The target is the probable GTP-binding protein EngB from Syntrophomonas wolfei subsp. wolfei. Its site spans helical surfaces and adjoining loops, mixing hydrophobic, polar and charged side chains.

Target sequence: MELKIKKAELEGIYVDINQLPVGNIPEIALAGRSNVGKSSLINKICNRKNLAKSSSTPGKTRTINYYLINDQWFMVDLPGYGYARVSREEKARWKKMVEAYLSQREQLRGVIQLLDIRHEPGENDILMKDWLLHLQIPVLVVATKADKLSRGARMKHIAIIRKTLDLPEMPLVFSAQSGDGVEELKAALAELL

Starting design, a 63-residue minibinder: MRAIFKSEKMKELWFALFSVDTLEQGKKIYEEFLKKAKSEEERANAKEIYERYLKAKEIGSKL

Here is the predicted structure of the unmutated complex.
């Protein structure tokens, strides 16, 4: 099934799960370390330059950002995990908000977990994958920034990611810069919807 | 729609478990559910939900 994204707009920026849109509109969420390329992925697949904006400043209020796609489903940008320079209080606030989202949001269809293809998954990537597993949320792993590696190096790196995260299939190779993997990602999104 | 719940009762248990702040509170919710369970199937399903909740809380505490 082909997914065509014809319309995308920022629905809202939220700091509390009680603020999230009411109703039963399907949701697919993005998870990843800060600066892994979530905003770039959103902008690329939505064919927009500045729909999603990147911000990773320590101490800033972390938000859940909702993008309404084709008036039919939400792409949900979760606050990044594993940020090295966050306070204990901010980390606790992150955990409470994201746990509430993942455990209680009935319209959530799946999570896209983004990893930078250049790096072996870290402890927080493994923990996030295992967390999603025990929360019984479908997970698609996407290895971002593939344009930074040769074709041969990509194969080596995604094999390491698959092994480290114990994935049943190879990660999806993606580059917002080159557009590699866009159609494959759209097909995977259609399968979750 | 997430397909992780075998019944409306299992969904309600899951949400109740994640609505409280401590594992002690969660254990009380689970034990009260078991007192009201009407079948071995309901008890087995509730145990699976509770064990999953415990594991998710453990993993989340490390993040």
């Amino acid at each position: 099934m082909e997914l065509k994204i014809k319309k995308a707009e920022l629905e809202g920026i939220y700091v509390d799960i009680n603020q999230l849109p009411v109703g039963n509109i399907p949701e697919i969420a993005l998870a990843g370390r800060s600066n892994v390329g979530k905003s770039s992925l959103i902008n690329k697949i939505c064919n927009r330059k500045n729909l999603a904006k990147s911000s990773s400043t320590p101490g800033k209020t972390r938000t859940i950002n909702y993008y309404l796609i084709n008036d039919q489903w939400f792409m949900v940008d979760l606050p990044g995990y594993g940020y090295a320079r966050v306070s204990r209080e901010e980390k606790a606030r992150w955990k409470k908000m994201v746990e509430a989202y993942l455990s209680q949001r009935e319209q959530l269809r799946g999570v896209i977990q983004l990893l930078d293809i250049r790096h072996e998954p870290g402890e927080n990537d493994i923990l996030m994958k295992d967390w999603l597993l025990h929360l019984q949320i479908p997970v698609l792993v996407v290895a971002t920034k593939a344009d930074k590696l040769s074709r041969g190096a990509r194969m080596k790196h995604i094999a390491i990611i698959r092994k480290t995260l114990d994935l049943p299939e190879m990660p999806l190779v993606f580059s917002a810069q080159s557009g590699d993997g866009v159609e494959e990602l759209k097909a995977a999104l259609a399968e979750l919807l | 729609m997430r397909a992780i719940f075998k019944s409306e009762k299992m969904k309600e248990l899951w949400f109740a478990l994640f609505s409280v702040d401590t594992l002690e509170q969660g254990k009380k919710i689970y034990e009260e559910f078991l007192k009201k369970a009407k079948s071995e199937e309901e008890r087995a399903n509730a145990k699976e939900i509770y064990e999953r909740y415990l594991k998710a809380k453990e993993i989340g505490s490390k993040l």

All structures and outcomes here are predictions from evaluating modelled interfaces, not measurements. Substitutions always refer to the binder, and each variant is compared with the current lead, initially the starting design.

## Positions 4 and 59

Q: Binder Ile4, in a loop, touches target Gln136, while Ile59 in helix 3 rests against target Leu127, Asp130, Trp131 and His134. How does I4M/I59L fare?

A: It ranks lower. Met4 keeps its contact, but Leu59 loses target Leu127. Altered branching may spoil the fit, though neither substitution is tested alone.

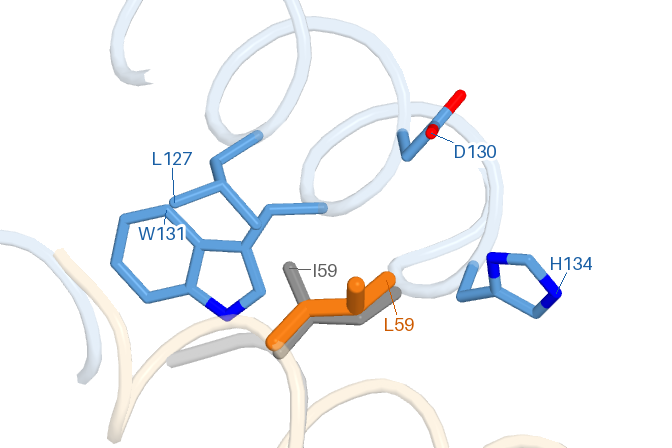
I59L beside target Leu127, Asp130, Trp131 and His134, with the old side chain gray, the new one orange and target residues blue. The close-ups each come from a single predicted structure, whose polar contacts are dashed; the text follows the consensus of the predictions, so the two can differ.

## Position 63

Q: The binder's last residue, Leu63, lies against target Leu127 and Trp131 and hydrogen-bonds to Lys91 through its backbone. What does L63A do?

A: It underperforms badly in silico, and no reliable binding arrangement emerges. Alanine is probably too small to cover this hydrophobic patch.

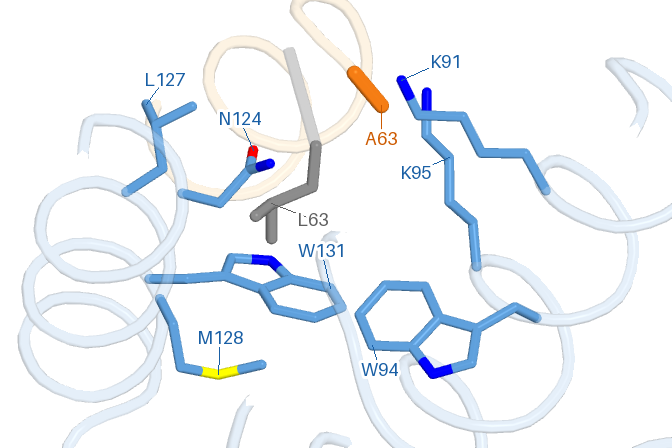
L63A overlaid on the earlier pose, near target Lys91, Leu127 and Trp131.

## Position 11

Q: Binder Lys11 in helix 1 forms a salt bridge with target Glu106. What follows from K11E?

A: The variant ranks lower. Two negative charges now sit close together and likely repel. Binder Trp14 also loses its hydrogen bond to target Ser103, while gaining contact with Gln136.

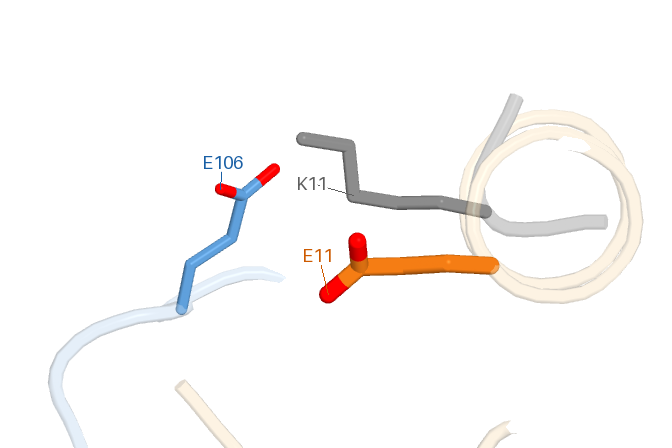
K11E beside target Glu106.

## Positions 1 and 18

Q: Binder Met1 grazes target Glu106. Phe18 in helix 1 contacts target Glu99, Ser103 and Leu135, and its backbone hydrogen-bonds to Gln104. How does M1S/F18M compare?

A: It ranks far lower. Ser1 makes only glancing contacts, and Met18 retains just target Ser103. Losing the broad ring is a plausible cause, although Ser1 may contribute.

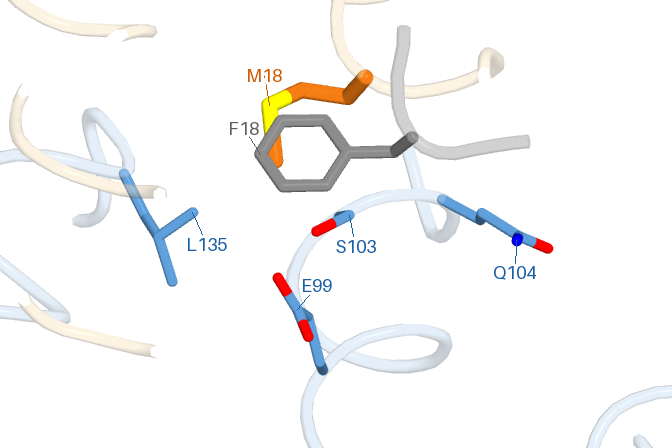
F18M with target Glu99, Ser103, Gln104 and Leu135.

## Positions 62 and 63

Q: Binder Lys62 ends helix 3 against target Leu127, which Leu63 also touches along with Trp131. What about K62Y/L63Q?

A: The pair underperforms heavily in silico, leaving the binder's placement uncertain. Polar glutamine may suit the hydrophobic patch poorly, but tyrosine's share cannot be separated.

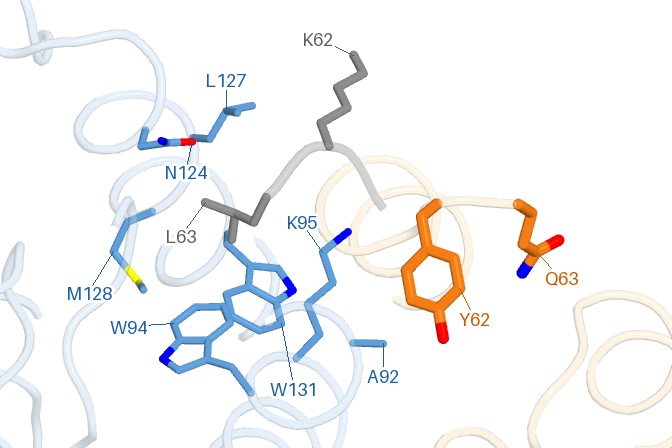
K62Y/L63Q overlaid on the earlier pose, near target Trp94, Leu127 and Trp131.

## Positions 14 and 57

Q: Binder Trp14 in helix 1 touches target Leu135 and hydrogen-bonds to the Ser103 backbone. Lys57 in helix 3 makes a salt bridge with target Glu99. Where does W14V/K57H rank?

A: Far lower. Both new residues only skim the target. Valine lacks the indole NH donor, and histidine is shorter than lysine and mostly uncharged, so either loss could matter.

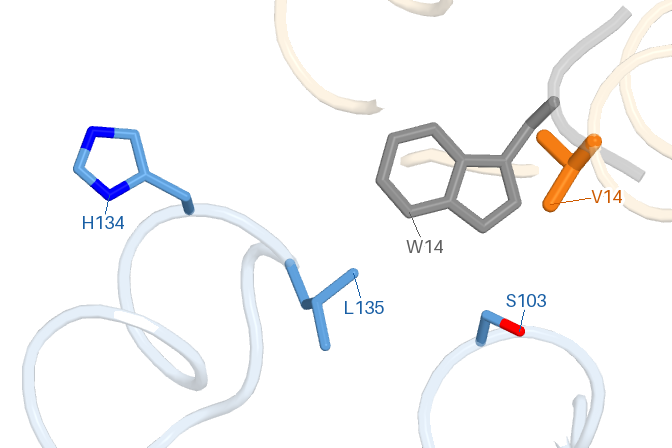
W14V near target Ser103, His134 and Leu135.

## Position 60

Q: Binder Gly60 in helix 3 hardly contacts target Lys95 and Trp131. What happens with G60L?

A: It outperforms the current lead in silico and takes its place. Leu60 nestles against target Lys95, Glu99 and Trp131, with a backbone hydrogen bond to Lys95. It probably fills vacant space, and leucine also favors a helix more than glycine does.

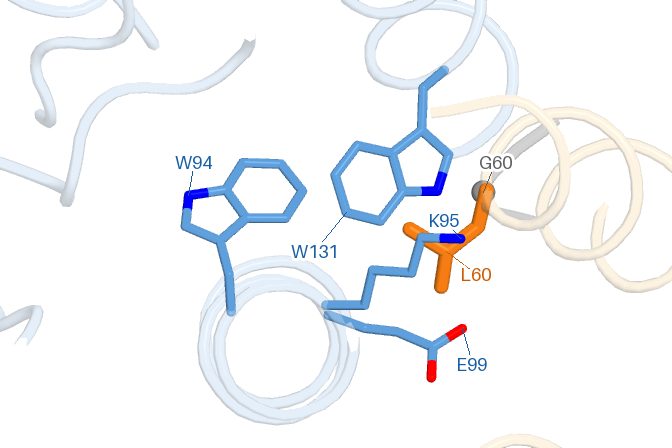
G60L among target Trp94, Lys95, Glu99 and Trp131.

## Position 4

Q: Binder Ile4 leans on target Gln136. Does I4F change anything?

A: It ranks about level, so isoleucine stays. Phe4 touches the same target residue, suggesting the ring finds nothing extra to cover.

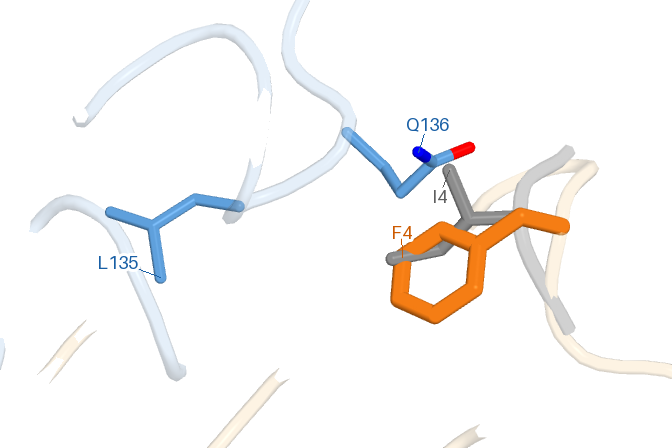
I4F near target Leu135 and Gln136.

## Position 63 with Leu60 present

Q: Binder Leu63 now touches target Trp94 and Asn124 as well as Leu127 and Trp131. How does L63A fare here?

A: It ranks far lower. The binder adopts a different pose, where Ala63 has no consistent target contact. Leu60 apparently cannot substitute for this anchor.

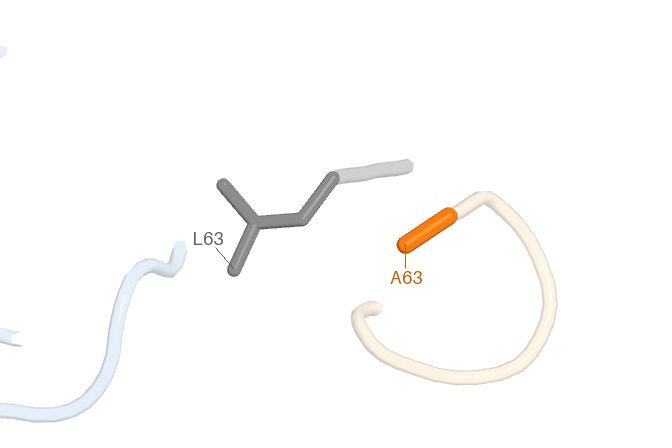
L63A with the old binder overlaid on the new pose, and no target residue near enough to draw.

## Positions 55 and 59

Q: In binder helix 3, Lys55 touches target His134, and Ile59 spans target Leu127, Asp130, Trp131 and His134. What does K55L/I59K bring?

A: A much lower rank. Leu55 keeps its contact, while Lys59 gains a salt bridge with target Asp130 but loses Leu127 and Trp131. The charge pair may not repay the lost hydrophobic packing, though Leu55 could also contribute.

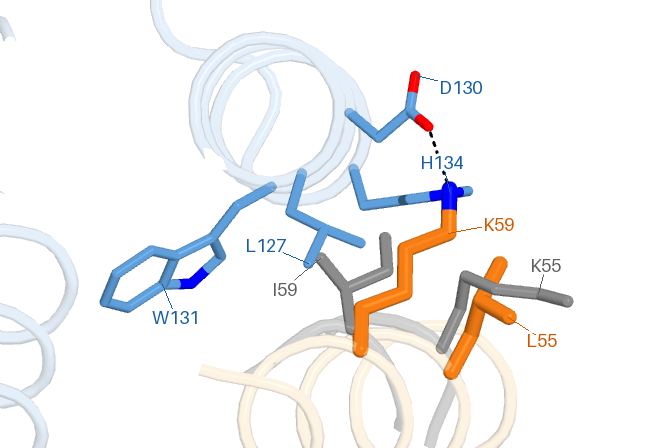
K55L/I59K beside target Leu127, Asp130, Trp131 and His134.

## Position 52

Q: Binder Arg52 in helix 3 rests on target Gln136. How does R52N perform?

A: It ranks higher and becomes the current lead, retaining Leu60. Asn52 contacts target His134 instead, where a compact polar group may fit better than a long charged one.

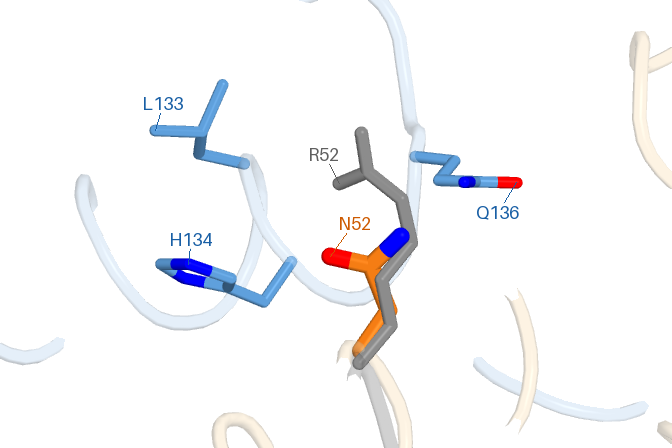
R52N near target Leu133, His134 and Gln136.

## Position 18

Q: Binder Phe18 covers target Glu99, Ser103 and Leu135, with a backbone hydrogen bond to Gln104. What does F18I do?

A: It underperforms by a wide margin in silico. Ile18 keeps only target Ser103, and binder Lys11, Trp14 and Phe15 each lose an interaction. As with methionine, hydrophobicity seems insufficient without the ring's shape.

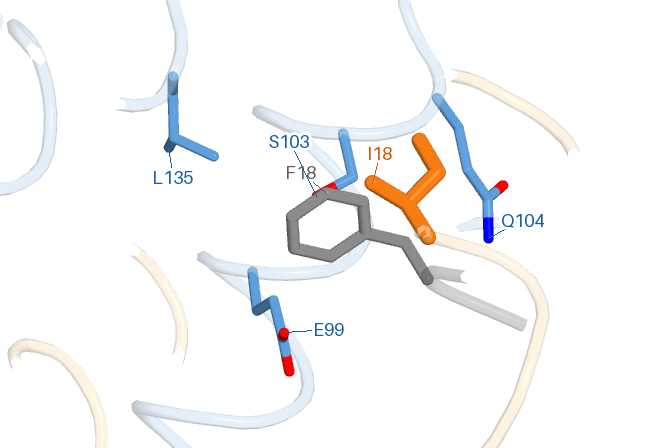
F18I with target Glu99, Ser103, Gln104 and Leu135.

## Position 56

Q: Binder Ala56 in helix 3 touches target Leu135 and hydrogen-bonds to Trp131 through its backbone. What is the effect of A56L?

A: The variant ranks far lower. Leu56 contacts target Trp131, His134 and Leu135, but the hydrogen bond disappears, and binder Phe18 and Asn52 lose contacts. The extra bulk probably wedges the surfaces apart.

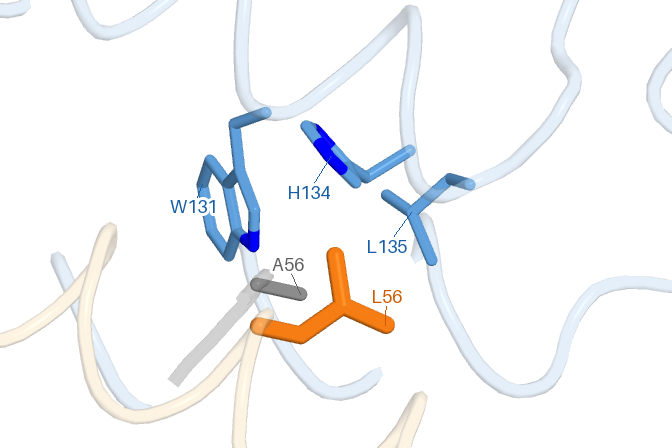
A56L beside target Trp131, His134 and Leu135.

## Position 52 again

Q: Binder Asn52 sits against target His134. How does N52G compare?

A: It underperforms in silico. Gly52 scarcely reaches that histidine and may loosen the helix, so asparagine's advantage seems to involve more than being smaller than arginine.

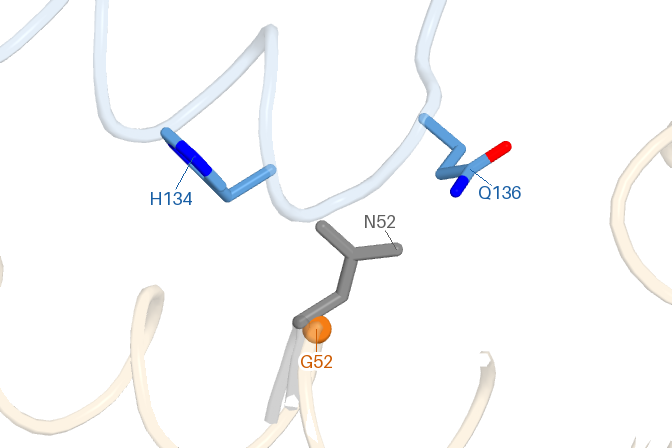
N52G near target His134 and Gln136.

## Positions 15 and 41

Q: Binder Phe15 in helix 1 touches target Gln104 and Glu106, while Glu41 in helix 3 has no lasting target contact. What comes of F15N/E41D?

A: It outperforms the current lead in silico, and both substitutions are kept. Asn15 only brushes the target, and Asp41 still makes no consistent contact. However, binder Ser19 gains a hydrogen bond to target Gln104, and binder Arg2 gains contacts with Ser103 and Gln136. The binder may settle more closely, but neither substitution can be credited alone.

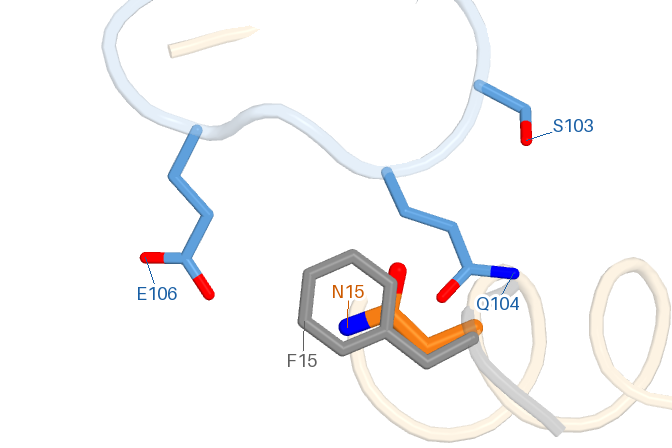
F15N near target Ser103, Gln104 and Glu106.

## What the predictions favor

The best design overall carries F15N/E41D/R52N/G60L. It ranks far higher than the start, with a confidently predicted interface.

Final sequence: MRAIFKSEKMKELWNALFSVDTLEQGKKIYEEFLKKAKSEDERANAKEIYENYLKAKEILSKL

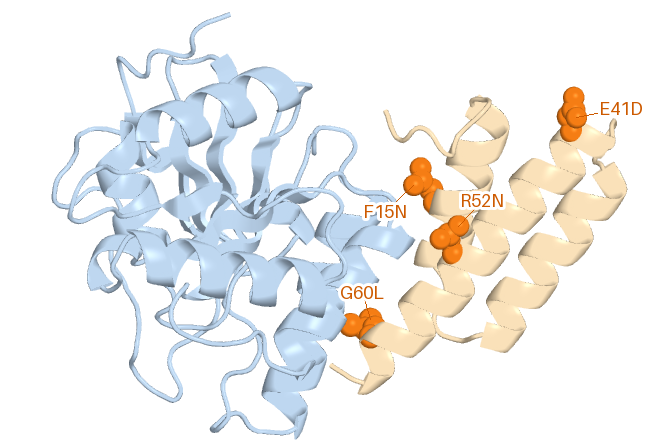
The final complex, with the target pale blue, the binder pale orange and side chains that differ from the start as orange spheres.

The predictions favor hydrophobic coverage around target Leu127 and Trp131, supplied by binder Ile59, Leu60 and Leu63, with a small alanine at 56. They also favor an aromatic ring at binder position 18, a compact polar residue at 52 facing target His134, and a positive charge at 11 facing target Glu106.

Binder Trp14 and Lys57 appear worth keeping, although they are only changed together. Binder Arg2 hydrogen-bonds to the target backbone at Leu102 and Leu135 but is never varied, while position 4 tolerates phenylalanine.

The models argue against shrinking binder Leu63, removing the ring at 18, adding bulk at 56, or placing glycine at 52 or negative charge at 11. With less certainty, they also disfavor polar or charged replacements at 59 and 63.